Substitutions in a minibinder against a Deinococcus membrane protein

The target was a membrane protein from Deinococcus: MQETLTVVRLLHEGKSWETIQKAVMEDDLFEQSNRTTRKNSFREIRRRLKNIPEAWWAEMLDASLDNKKIMNYLIVLQDNRLIREFMLEVVREKMLTLQQGVTRQDVRGFMERKRLESEEVRGWTESTIVRTSRNLLMMAVSAGVLEKSGDEHRITPPYISENIRNLLLKHHMRPLLLAVLDRSEA

The starting minibinder was: SKEEEIEWLLSYLDGFIFLIRLTESISKEDKEKLFEKAAKLEAILKNEGDIEKFKKKFNATVKIWRELQ

This is the structural model for those sequences.
């Protein structure tokens, strides 16, 4: 998240992608000694951010820490169909059936379903499935939509500010709101 | 504890109310009926503390929401 926020700040200042890339690779903007790691981190962040409206930058920089985490997660959801489907098919369904948490078995069942439905996932090795399953849970915990307590991942619907909700609705990103289980305001 | 269970059930109800609000395939009239049901669900937890009654009626309300789409 810190690398993403650093790039967002530079975008908000009006820096070009070429300028930011040079800062990452030549000036070690991410403080990553491995140059392959710098390149891969920058490529991932650029892929995630390239389709995000400019209006996001100021709101993301001004947001509370909790809402920065949610906005970062929303960027990830827009970029990654699998993570979006995990939220809709596992986490949201658990909430709608009054199940308190998400188990490793729930994530495994989801991954096996995707293996049958998706040509891309069908080709994944067992080690990739296990690593991806762990990452789905970790990213949701980092965003605050799940809370880890021992072996349990409890569903914690986030509170998203009205400014962020309005931003998503204005830019036709309503499906992201449906994915993150936002609390309604009274 | 009971109090902890009531708290997470209220948080789930809040999430569901938000889903109802954002569901575009459901008429305004039907949404208003669902919000009325949600208000009664909230009262069951806050005023009566009746978790089993809440769960039964919540499940029924979710079923209606799914069918209206």

All structures and outcomes were computed rather than measured, with each substitution's effect inferred from the predicted interface.

The complex with the binder bearing G15A was predicted to be tighter than with the starting design. Gly15, in the binder's first helix, only grazed the target's Met95, Leu181 and Asp182, whereas alanine packed against target residues Met95, Pro157 and Arg183. The methyl group probably filled a small gap. A close approach of like charges, binder Arg21 and target Arg165, also disappeared. This variant became the baseline.

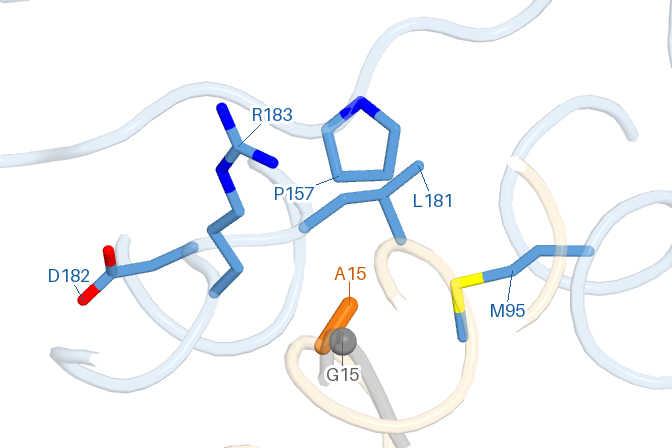
G15A with target Met95, Pro157, Leu181, Asp182 and Arg183, showing the old side chain in gray, the new in orange and target residues in blue. Here and below, any dashes link polar atoms that lie close in one sampled model; only those that persist from model to model count as bonds in the text.

The F54L variant did essentially nothing to predicted binding. Phe54, in the binder's third helix, only brushed the target's Leu98, and leucine made no consistent contact. There was apparently little to lose here, and the baseline stood.

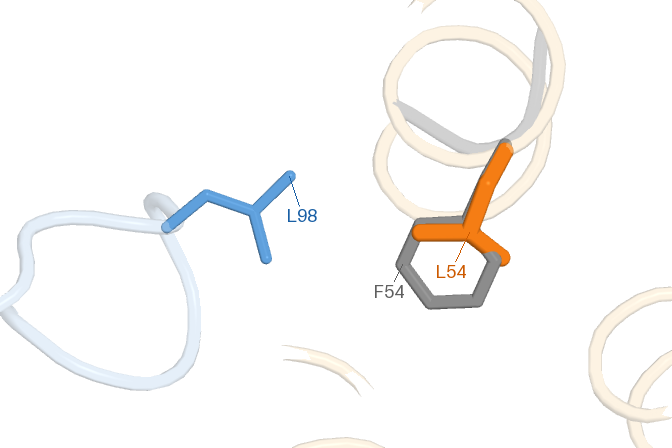
F54L beside target Leu98.

As a result of A15P, predicted affinity held. Proline kept alanine's contacts and added the target's Leu181 and Asp182. It usually strains a helix, so that cost may have offset the extra packing. The binder retained Ala15.

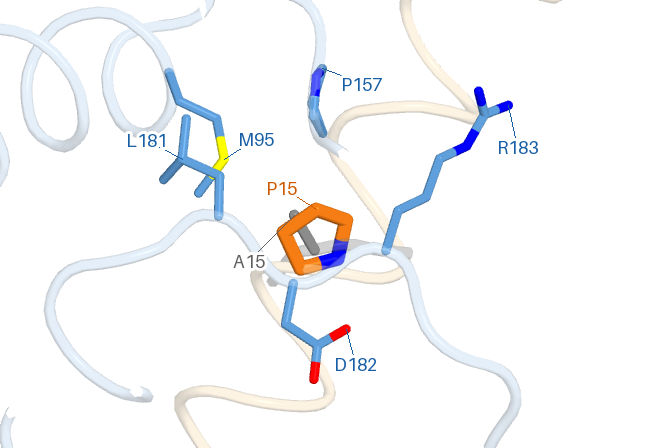
A15P among target Met95, Pro157, Leu181, Asp182 and Arg183.

In the presence of F58L, modelled binding appeared greatly diminished. Phe58, in the binder's third helix, had rested against the target's Leu96 and Leu98. With leucine, the binder could not be placed reliably, leaving no new contacts to interpret. A smaller, branched side chain may have been unable to cover both leucines as the ring did, and the substitution was dropped.

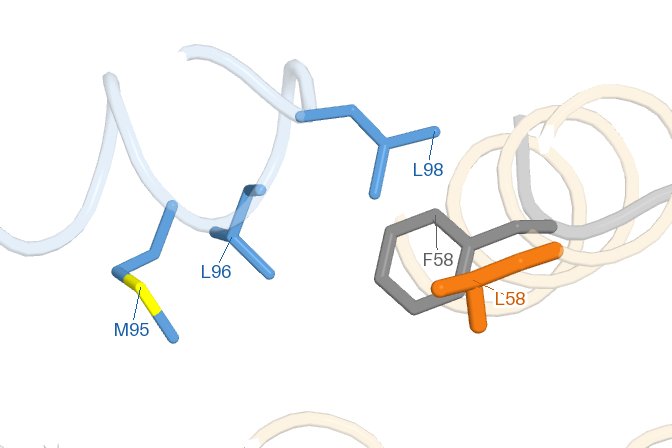
F58L with target Met95, Leu96 and Leu98.

The modelled complex bearing N59I was likely no tighter or looser than the baseline. Asn59, in the binder's third helix, lay at the edge of the target's Leu96 and Leu98, while isoleucine packed against target Thr97 and Leu98. The added nonpolar contact brought no evident benefit and was not kept.

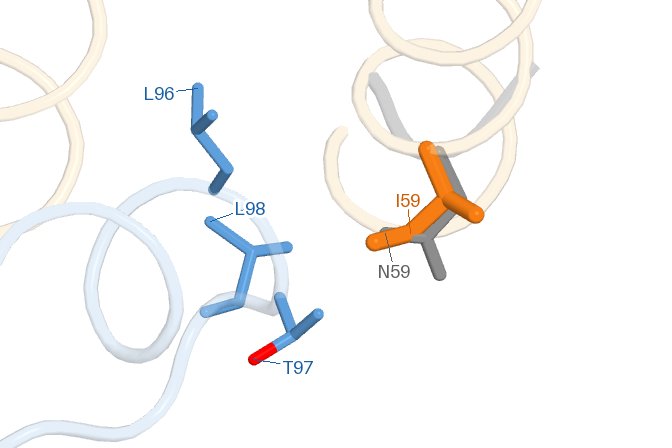
N59I near target Leu96, Thr97 and Leu98.

The F58Y variant left predicted binding much as it was. Tyrosine preserved the packing against the target's Leu96 and Leu98 and added a hydrogen bond to the backbone of target Met95, while binder Leu19 lost contact with target Leu96. Set beside F58L, this suggested that the aromatic ring was what mattered. The baseline kept phenylalanine.

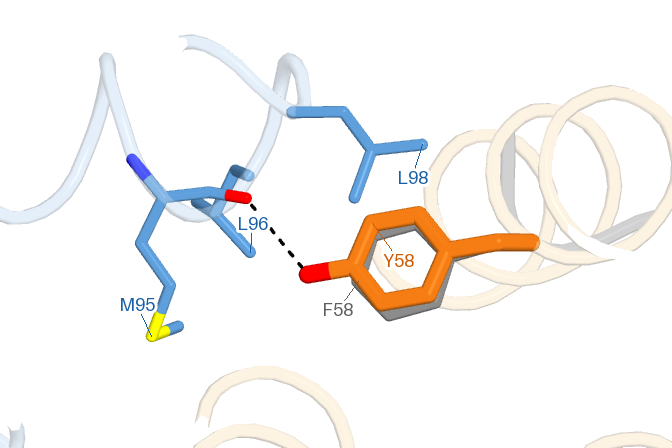
F58Y with target Met95, Leu96 and Leu98.

With F16L, computed affinity held steady. Phe16, in the binder's first helix, packed against the target's Leu96, whereas leucine only skimmed that residue and the neighboring Met95. Binder Leu19 also exchanged target Leu96 for Leu178. This ring seemed dispensable, although it stayed in the baseline.

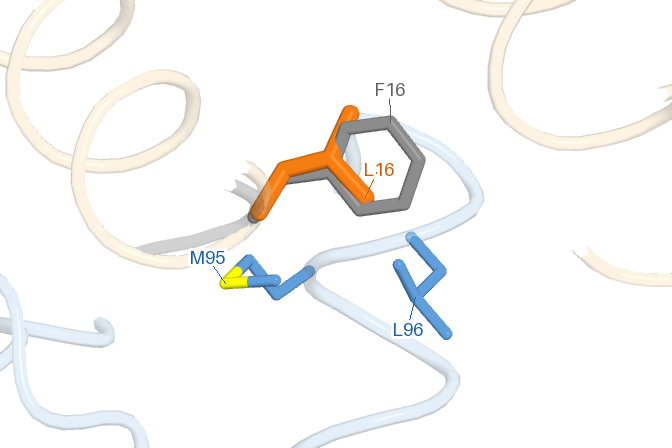
F16L beside target Met95 and Leu96.

In the presence of V62R, predicted binding appeared unaffected. Val62, in the binder's third helix, sat against the target's Leu96, and arginine kept that contact while hydrogen bonding to the same residue's backbone. Its aliphatic stem probably stood in for valine. The substitution was not carried forward.

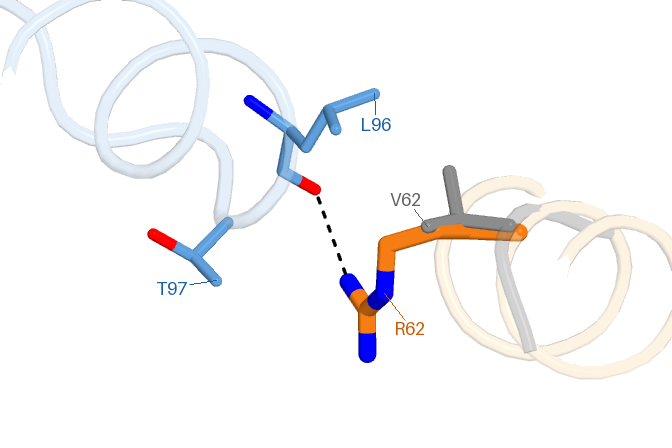
V62R near target Leu96 and Thr97.

The complex bearing L22I was predicted to be about as tight as the baseline. Leu22, in the binder's first helix, packed against the target's Arg174, Leu177 and Leu178, and its backbone hydrogen bonded to that arginine. Isoleucine lost only the packing against the arginine, so either isomer seemed to suit this hydrophobic patch. Leucine stayed.

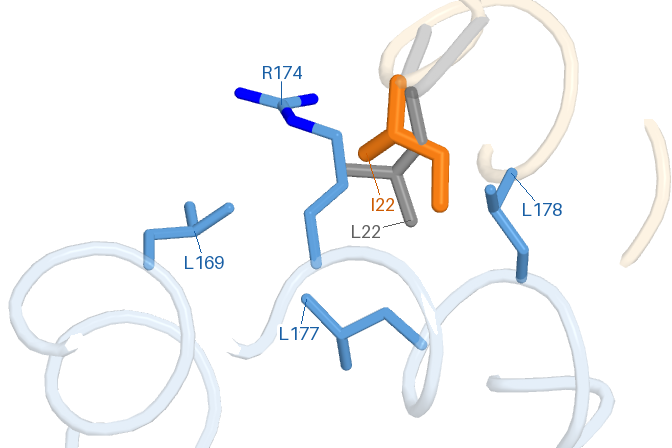
L22I with target Leu169, Arg174, Leu177 and Leu178.

The A15S variant made essentially no difference to modelled binding. Serine still packed against the target's Met95 and Pro157, and traded contact with target Arg183 for a hydrogen bond to the backbone of target Leu181. Alanine, proline and serine differ widely in helix preference, so their similar showing suggested that filling the space left by glycine was the common benefit. Alanine remained.

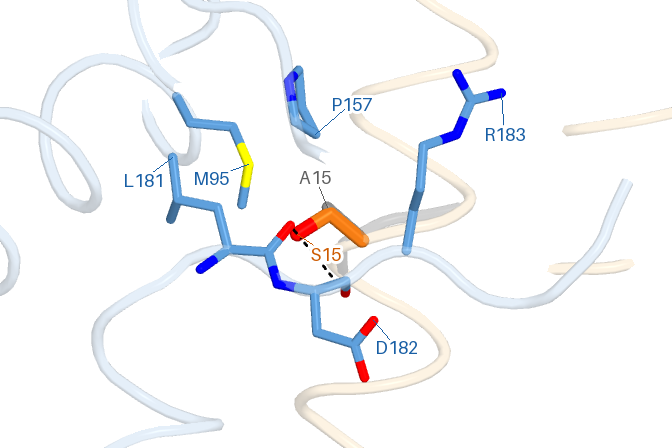
A15S among target Met95, Pro157, Leu181, Asp182 and Arg183.

Following F58W, expected affinity was about the same. Tryptophan covered the target's Leu96 and Leu98 as phenylalanine had, and hydrogen bonded to the backbone of the former, which lost its contact with binder Leu19. The site apparently had room for a larger aromatic without rewarding it, and the baseline was unchanged.

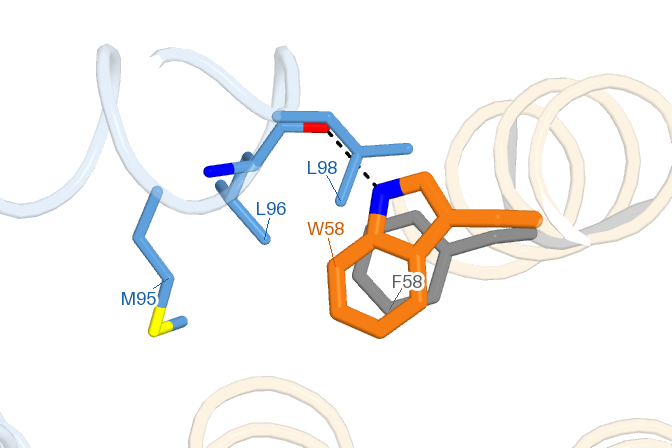
F58W with target Met95, Leu96 and Leu98.

In the presence of F18N, predicted binding appeared enhanced. Phe18, in the binder's first helix, had lain against two charged target residues, Arg165 and Asp182. Asparagine instead hydrogen bonded to the target backbone at Asp182 and Ser184, and binder Leu19 shifted from target Leu96 to Leu178. A small amide probably suited this polar loop better than a hydrophobic ring. G15A/F18N became the baseline.

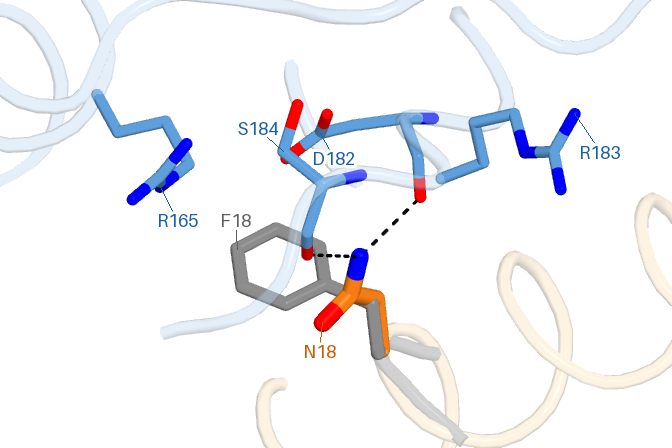
F18N with target Arg165, Asp182, Arg183 and Ser184.

When F58W was made on this new baseline, the modelled complex was likely no different in strength. Tryptophan again kept the packing against the target's Leu96 and Leu98 and bonded to the backbone of the former, and this time binder Phe54 gained contact with target Leu98. The two aromatics still looked interchangeable, and phenylalanine stayed.

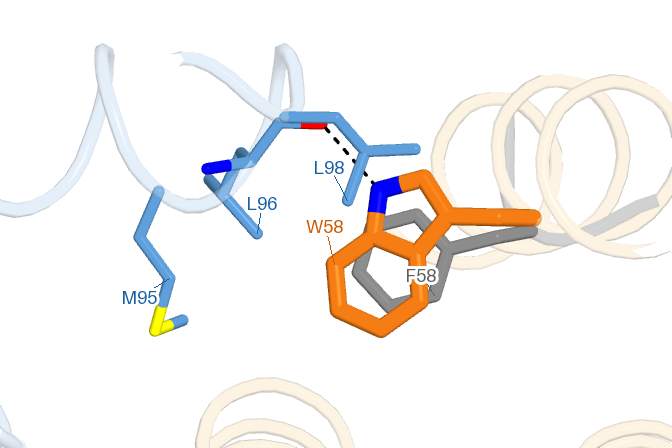
F58W beside target Met95, Leu96 and Leu98.

The L10Y variant had essentially no effect on predicted binding. At this position in the binder's first helix, both leucine and tyrosine made only glancing contact with the target's Arg183. The site was probably too peripheral to matter, and tyrosine was not adopted.

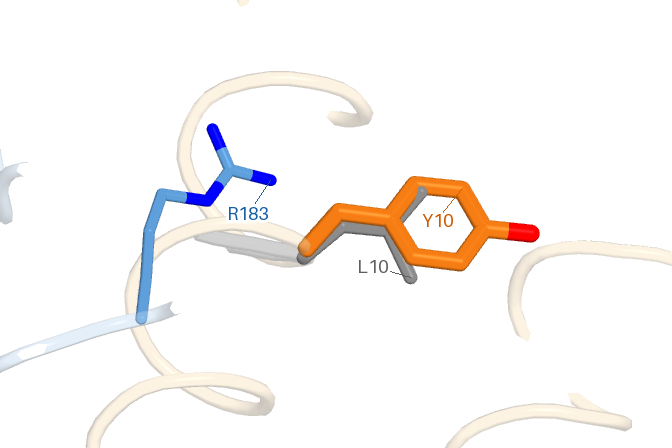
L10Y near target Arg183.

As a result of F58K, predicted affinity decreased. Lysine reached the target's Leu98 and hydrogen bonded to the backbone of target Leu96, but no longer packed against the latter. Binder Asn18 also gained a hydrogen bond to target Ser184. These polar gains apparently could not make up for putting a flexible, charged side chain where a ring had covered the leucines, and the variant was set aside.

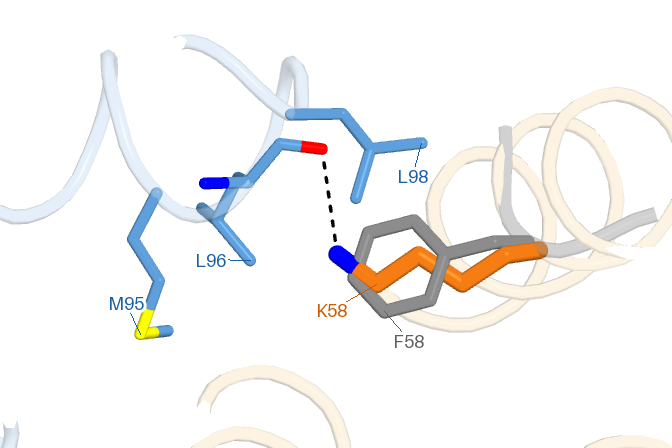
F58K with target Met95, Leu96 and Leu98.

With R21S present, computed binding appeared unaffected. Arg21, in the binder's first helix, touched the target's Ala186, while serine found no lasting partner. Elsewhere, binder Asn18 gained a hydrogen bond to target Ser184, and binder Leu19 moved from target Leu178 to Leu96. The arginine's contact seemed to contribute little, and the baseline stood.

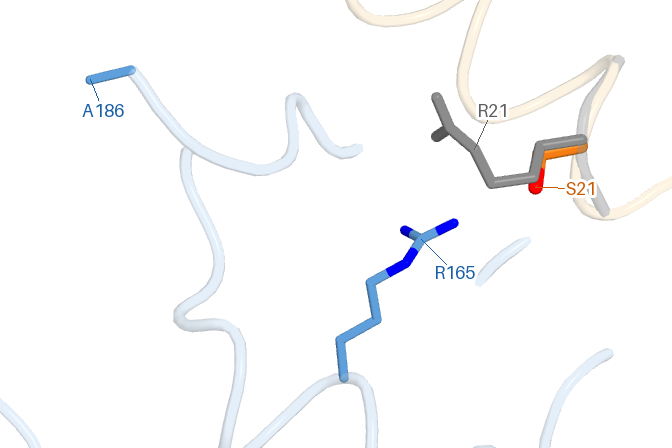
R21S near target Arg165 and Ala186.

The complex bearing E24R was predicted to be about as tight as the baseline. Glu24, in a binder loop, formed a salt bridge with the target's Arg174. Arginine still packed there but brought like charges together, and binder Asn18 and Leu19 changed as they had with R21S. The contacts did not readily explain why the charge reversal was tolerated. Glutamate was retained.

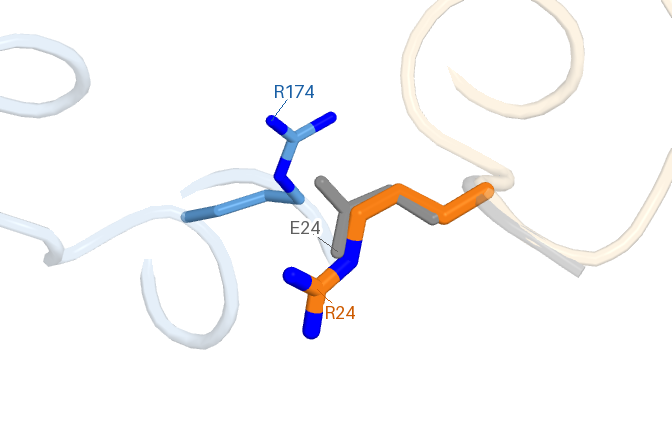
E24R beside target Arg174.

The best design overall was G15A/F18N, predicted with a confidently modelled interface to bind far better than the start: SKEEEIEWLLSYLDAFINLIRLTESISKEDKEKLFEKAAKLEAILKNEGDIEKFKKKFNATVKIWRELQ

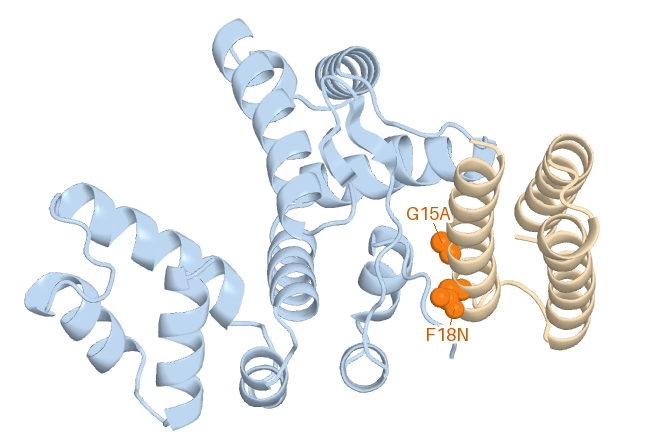
The whole final complex, with the target in pale blue, the binder in pale orange and the G15A/F18N side chains as orange spheres.

Taken together, the predictions favored an aromatic ring at binder position 58, over the target's Leu96 and Leu98, with phenylalanine, tyrosine and tryptophan serving about equally. In the binder's first helix they favored a small side chain at position 15 against the target's Met95 and Pro157, and asparagine at position 18, bonding to the target backbone at Asp182 and Ser184. Binder Trp8, Tyr12 and Trp65 added packing, and binder Asp14 and Arg66 formed salt bridges with target Arg183 and Glu93, respectively, but none of these was varied. Binder positions 10, 16, 21, 22, 24, 54, 59 and 62 each tolerated the one substitution tried, and an extra hydrogen bond was no guarantee of a gain. The choices the predictions argued against were glycine at 15, phenylalanine at 18, and lysine or especially leucine at 58.